The target was the toxin component of a Bacteroidota toxin-antitoxin system.

Target sequence: MKVLILEVKTAQSVKALIRRRMLSELPSHLQNWDFNFAKKSKEKGKSAYVLVKEDSPSILEGCIIFSIHEVLGPFLDLLEVAPHNKGKAGKYKRISGCLIAYACGLSFERGENEDKGILTFKAMGKEKDSHTKLEDYYRRKYGAMMNPLGFMEIYPDPSRNLLEEYLFRNEN

Starting minibinder: MSEIKRWFKNRIDELEKAVKAGVYKDGINQPPGAAQRVKNFIDNMKKQDAKLPDDELKKLILRIVGKL

Predicted structure:
């Protein structure tokens, strides 16, 4: 999937790809990532996807793991941007939006019946008080709402808006 | 009935009571179809309860509550 990300220093759009991971490509704590994608991706039913720049395809800019949860349906297990993209000093922006939108697309593709187009995930920060801030961010940014089981969900209409904003509007 | 199965059935019962009480009705700070979404959770939880042994059900509970 061709997408555009934002280079902060130049304020320019940069061509990128979201694709299925390649063998031994996934990051871990050894590359200073907060999540061990290499380990998590080995679990049954887990699918891993990466975002890379077209001109630098060996450098991971962000990563997700997706699965079909036994109770919740289409589920975003993990989402992380590369360490060099985190915070105010981050090199590239819009990576999370592109990856979340891609996961919404996977929900429309792989979701069944009334789960189709609903994306479920847990908002996890490093600290307990940051969970509430992250939940508020996902509500405002992505139209997510809390479900009765304590997970955030993006329903089909907000999911379609994200596809339009991050995947289709990019003219790829 | 094991403690794990009792806990799981109690959680299902709580969700069923909330649905009957109209907690998830459309237009009450809920997205369209929220009541049906919760009914689907209940159905999926019942299927797992009927099929999983206690050790697998405990793993599923931890993935659902996430706060233990």
């Amino acid at each position: 999937m061709k997408v555009l990300i934002l280079e902060v220093k130049t304020a320019q759009s940069v061509k990128a790809l979201i694709r299925r991971r390649m063998l031994s490509e996934l990051p871990s704590h050894l590359q200073n990532w907060d999540f061990n994608f290499a380990k998590k991706s080995k679990e049954k039913g887990k699918s891993a996807y990466v975002l890379v720049k077209e001109d630098s395809p060996s450098i991971l800019e962000g990563c997700i793991i997706f699965s079909i949860h036994e109770v919740l349906g289409p589920f975003l297990d993990l989402l992380e941007v590369a360490p060099h993209n985190k915070g105010k000093a981050g090199k590239y922006k819009r990576i999370s939006g592109c990856l979340i939108a891609y996961a919404c697309g996977l929900s429309f593709e792989r979701g069944e019946n009334e789960d189709k187009g609903i994306l479920t995930f847990k908002a996890m920060g490093k600290e307990k008080d940051s969970h509430t801030k992250l939940e508020d961010y996902y509500r405002r940014k992505y139209g997510a709402m809390m479900n009765p089981l304590g997970f955030m969900e993006i329903y089909p209409d907000p999911s379609r808006n994200l596809l339009e904003e991050y995947l289709f509007r990019n003219e790829n | 009935m094991s403690e794990i199965k009792r806990w799981f059935k109690n959680r299902i019962d709580e969700l069923e009571k909330a649905v009957k009480a109209g907690v998830y009705k459309d237009g009450i700070n809920q997205p369209p179809g929220a009541a049906q979404r919760v009914k689907n959770f209940i159905d999926n939880m019942k299927k797992q309860d009927a099929k999983l042994p206690d050790d697998e059900l405990k793993k599923l509970i931890l993935r659902i509550v996430g706060k233990l």

All structures and effects on binding were predicted by computer, and none was measured.

N44L+R63E lowered predicted affinity sharply relative to the starting design, the initial reference. Binder N44 had hydrogen-bonded to the backbone of target V71, and binder R63 had formed a salt bridge with target E70. Leucine cannot make that hydrogen bond, and glutamate could repel E70, but the mutant had no reliable pose and neither mutation was isolated.

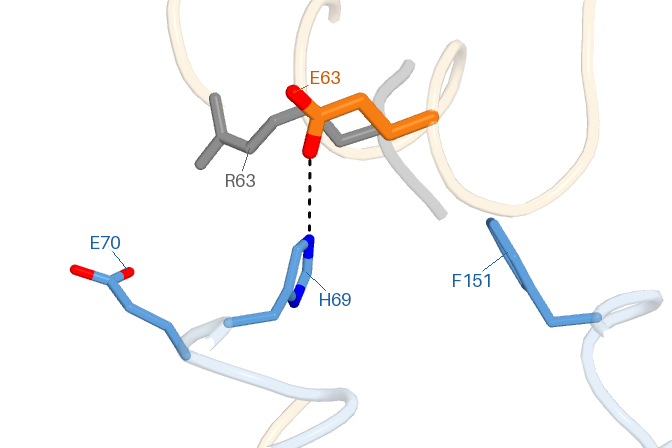
R63E near target H69, E70 and F151, with the old side chain gray, the new one orange and target residues blue. In every panel, a dashed line is a polar contact in that particular model; the text counts only contacts that most of the models share.

L15F made the modelled interaction much weaker. Binder L15, in helix 1, had only grazed target P148 and L149. The larger ring may have lacked room in this background, though the complex was too uncertain to show it.

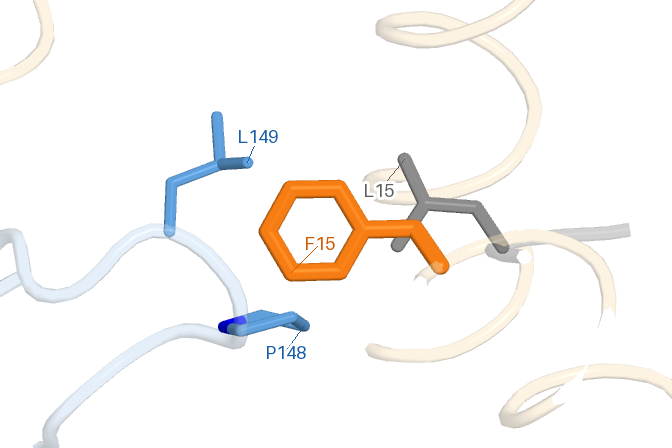
L15F beside target P148 and L149.

With P31N, the binder was far less likely to bind, by the model, and could not be placed with confidence. The loop proline had rested against target M145 and Y155. A flexible, polar asparagine probably sacrificed both that packing and the loop's shape.

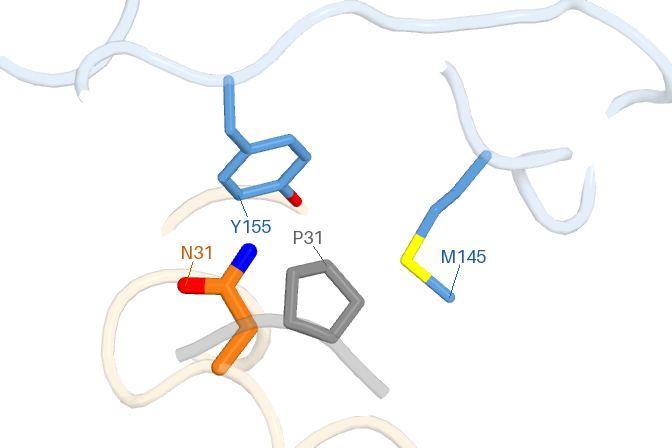
P31N overlaid on the reference pose, with target M145 and Y155.

F41L raised predicted affinity greatly. In helix 3, the phenylalanine had touched target V71, L72, N147 and L149, whereas leucine kept only V71 and L72. Binder I64 lost target L149, but binder L15, R37 and N40 gained packing against target P148, E153 and E114, respectively. A smaller hydrophobic residue may have let the surrounding interface settle. This mutant became the reference.

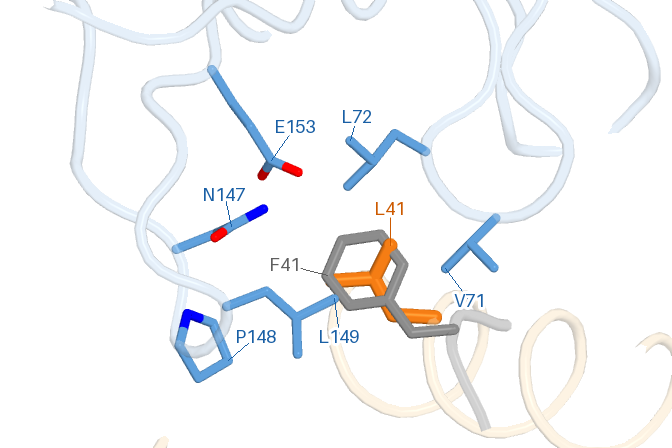
F41L among target V71, L72, N147 and L149.

L41E was inferior to the new reference by the score. Unlike leucine, which had lain against target V71 and L72, glutamate found no lasting contact, and the binder adopted a different pose. This nonpolar patch probably disfavored a buried charge.

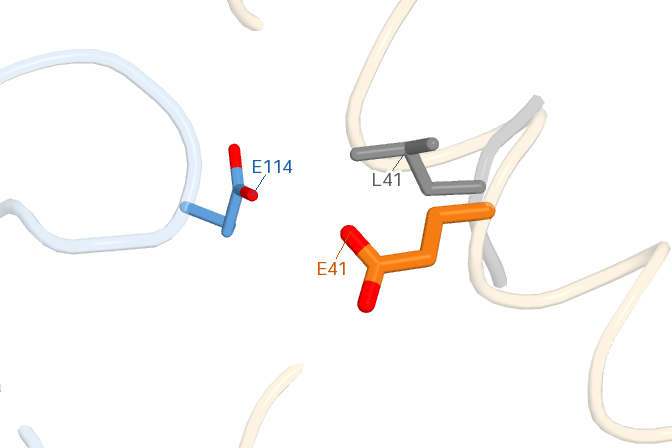
L41E near target E114, with the old binder overlaid on the new pose.

R37S+Q48R caused a steep fall in predicted affinity and left no trustworthy pose. From helix 3, binder R37 had formed salt bridges with target D115 and E153, hydrogen-bonded to T120 and the L72 backbone, and packed against I118 and Y155. Serine is too short to span that network, although replacing binder Q48, which had touched target E70, may also have mattered.

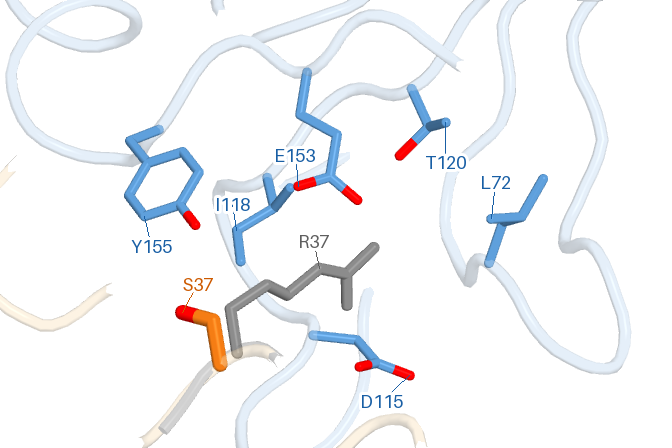
R37S overlaid on the reference pose, with target L72, D115, T120 and E153.

M45W left the modelled interaction about as strong as before. The helix 3 methionine had contacted target V71 and L149, while tryptophan reached only V71. Binder L41 also lost target V71, but binder N44 gained a hydrogen bond to target D115, perhaps offsetting the losses. The reference kept methionine.

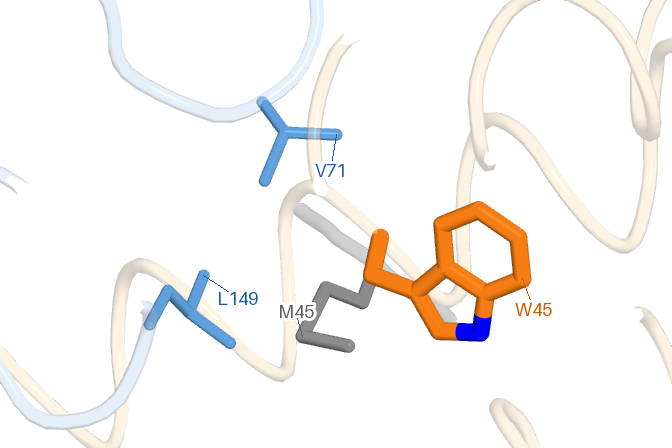
M45W with target V71 and L149.

After A34W, predicted affinity fell. Both residues, in helix 3 of the binder, merely brushed target Y155, so the contacts did not explain the decline.

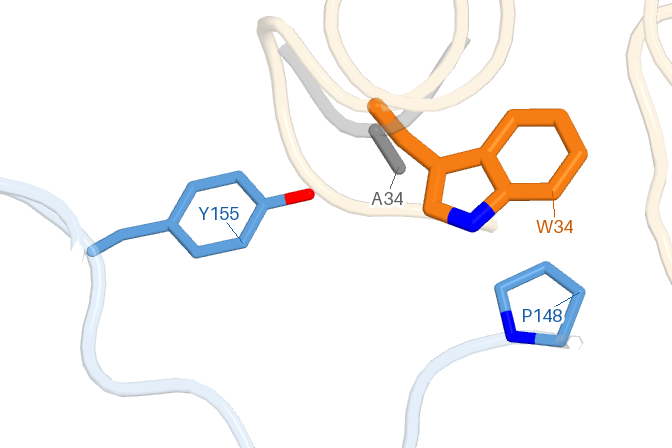
A34W near target P148 and Y155.

V38A was far inferior by the score. The helix 3 valine had packed against target P148, and alanine held no steady contact. Binder L15, Y24 and Q36 picked up target L149, N147 and E114, respectively, but these gains apparently could not replace the valine's nonpolar fit.

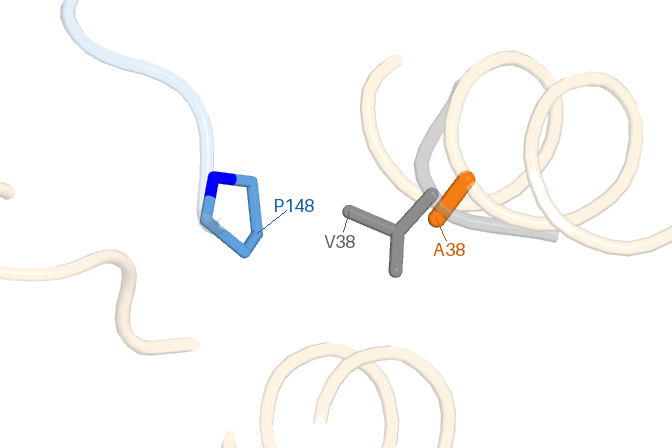
V38A beside target P148.

N29H+L60E weakened the modelled interaction greatly. Binder position 29, in helix 2, stayed at the fringe of target M145. In helix 4, binder L60 had packed against target E70 and V71; glutamate retained V71 but brought its negative charge close to E70. Repulsion was a plausible cause, though the mutations were not separated.

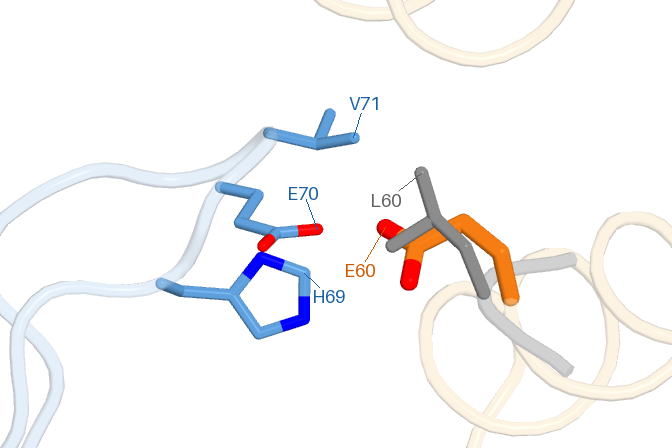
L60E with target H69, E70 and V71.

G27Y+R63S made the binder more likely to bind, by the model. Where the helix 2 glycine had made no stable contact, tyrosine packed against target M146, N147, P148 and Y155 and hydrogen-bonded to E153 and Y155. Binder position 63, in helix 4, exchanged its salt bridge with target E70 for a hydrogen bond to H69. Among other shifts, binder Q30 gained target M145, while binder R11 and L15 lost their hold on target P148. The ring's broad footprint suggested a reason for the gain, but neither mutation was tested alone. Both entered the reference.

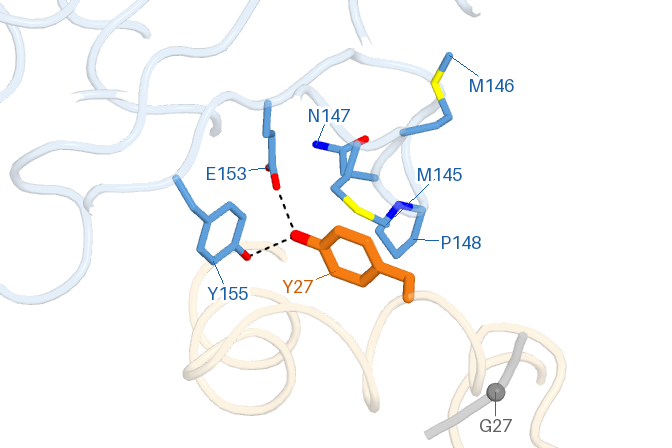
G27Y with target M146, N147, P148, E153 and Y155, the old binder overlaid on the new pose.

L15F, repeated on this reference, left predicted affinity essentially unchanged and was not retained. The ring packed against target P148 and L149, which leucine had scarcely reached, while binder V38 lost P148 and binder M45 lost L149. The contacts seemed to be traded evenly. The contrast with the earlier L15F mutant showed that the effect depended on the rest of the binder.

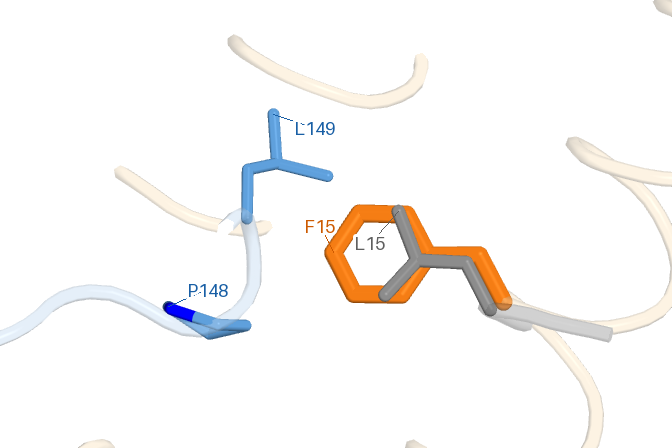
L15F next to target P148 and L149.

R11F strengthened the modelled interaction. The helix 1 arginine no longer had a steady partner, whereas phenylalanine packed against target L149, and binder I64 regained that residue too. Fuller nonpolar cover of the target leucine probably helped. This mutant became the reference.

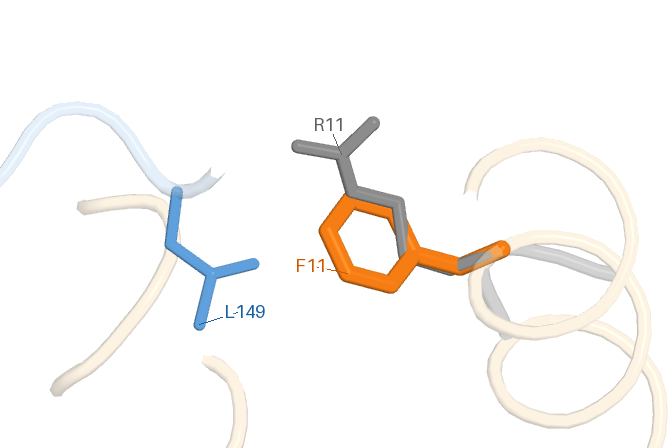
R11F beside target L149.

With R37F, predicted affinity dropped steeply and no dependable pose emerged. Phenylalanine could supply neither the salt bridges to target D115 and E153 nor the hydrogen bonds to T120 and the L72 backbone. This single mutation suggested that bulk could not substitute for arginine's charge and hydrogen-bond donors.

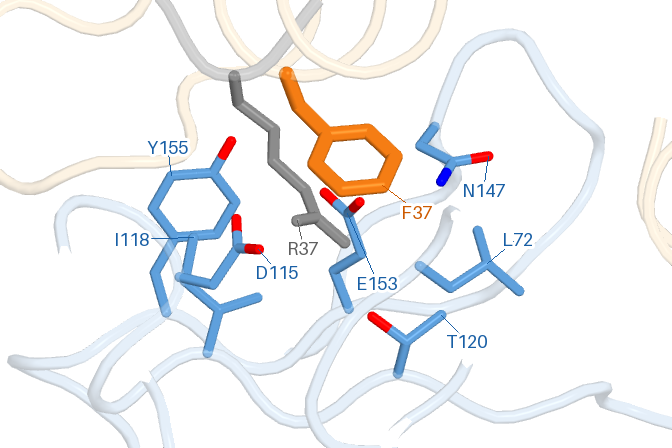
R37F overlaid on the reference pose, with target L72, D115, T120 and E153.

Q48E was about level with the reference by the score and was not carried forward. Glutamate packed against target E70 as glutamine had, with no evident penalty for the like charge.

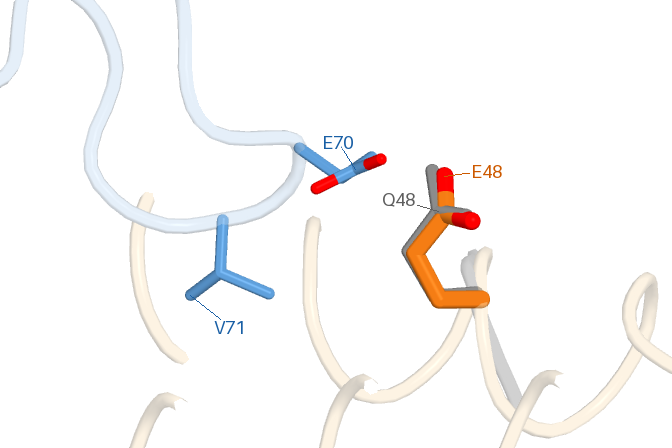
Q48E near target E70 and V71.

A34G made no appreciable difference to predicted affinity. Glycine, like alanine, hardly met target Y155, so the methyl group appeared to contribute little. Alanine stayed in the reference.

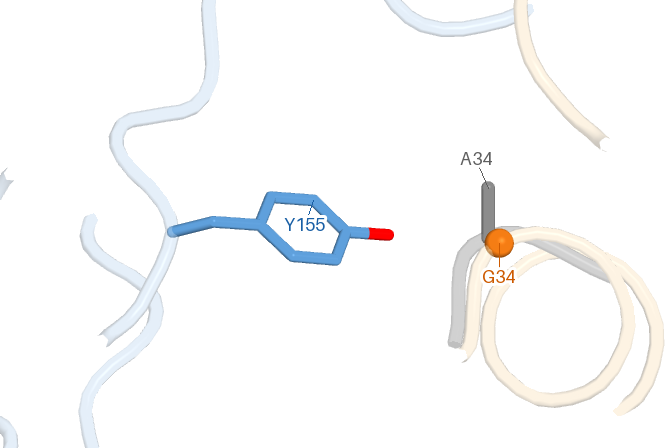
A34G beside target Y155.

Q48D+L60T left the binder much less likely to bind, by the model. The shorter aspartate lost target E70, and binder position 60 moved from target V71 to K122, G150 and F151, hydrogen-bonding to K122. Binder S63 and I64 lost target H69 and V71, respectively, to binder D54 and L57. This suggested an unfavorable shift of helix 4, which either mutation might have prompted.

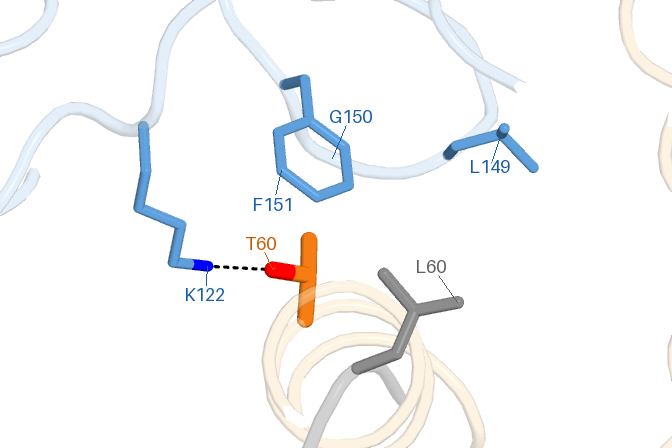
L60T with target K122, G150 and F151, the old binder overlaid on the new pose.

R37I+N44H gave a far weaker modelled interaction, with no convincing placement of the binder. Isoleucine could not reproduce the arginine's salt bridges to target D115 and E153, and histidine may have disrupted the asparagine's hydrogen bond to the target V71 backbone. Their separate costs were unresolved.

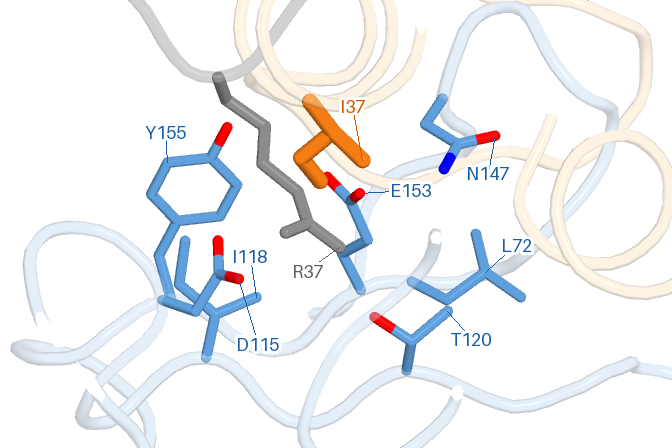
R37I overlaid on the reference pose, with target D115, I118, T120 and E153.

L15R+N40H reduced predicted affinity greatly. Binder position 15 left the edge of target P148 and L149 to pack against M145 and hydrogen-bond to Y155. In helix 3, binder H40 turned marginal contacts into packing with target E114 and a hydrogen bond to D115. Binder I64 lost target L149, but the contacts, mostly gains, did not readily explain so large a fall.

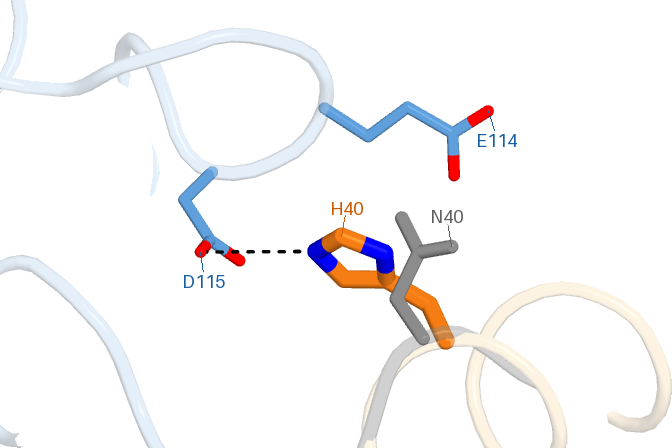
N40H with target E114 and D115.

The best design overall was R11F+G27Y+F41L+R63S, far superior to the start by the score and with a confidently predicted interface.

Final sequence: MSEIKRWFKNFIDELEKAVKAGVYKDYINQPPGAAQRVKNLIDNMKKQDAKLPDDELKKLILSIVGKL

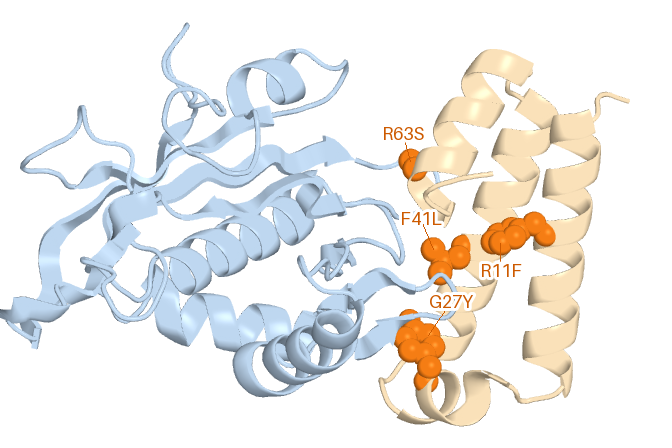
The final complex, with the target pale blue, the binder pale orange and side chains differing from the start as orange spheres.

The predictions favored a binder with arginine at position 37, meeting target D115, E153 and T120, flanked by well-fitted nonpolar contacts. Target V71, L72 and L149 were best served by leucine at binder position 41, supported by binder F11, M45, L60 and I64. Target P148 favored valine over alanine at binder position 38, and target M145 and Y155 favored proline over asparagine at 31. Binder Y27 and S63, offering a ring and hydrogen-bonding hydroxyls, were favored as a pair. Binder N44 kept its hydrogen bond to the target backbone, though its value was never isolated.

The predictions argued against replacing binder R37 or P31, shrinking V38, or placing phenylalanine or glutamate at 41 or tryptophan at 34. Polar residues at 60, glutamate at 63 and arginine at 15 were suspect only from double mutants. Binder M45W, Q48E and A34G were tolerated, and L15F only in the later background. Added contacts did not by themselves ensure higher predicted affinity.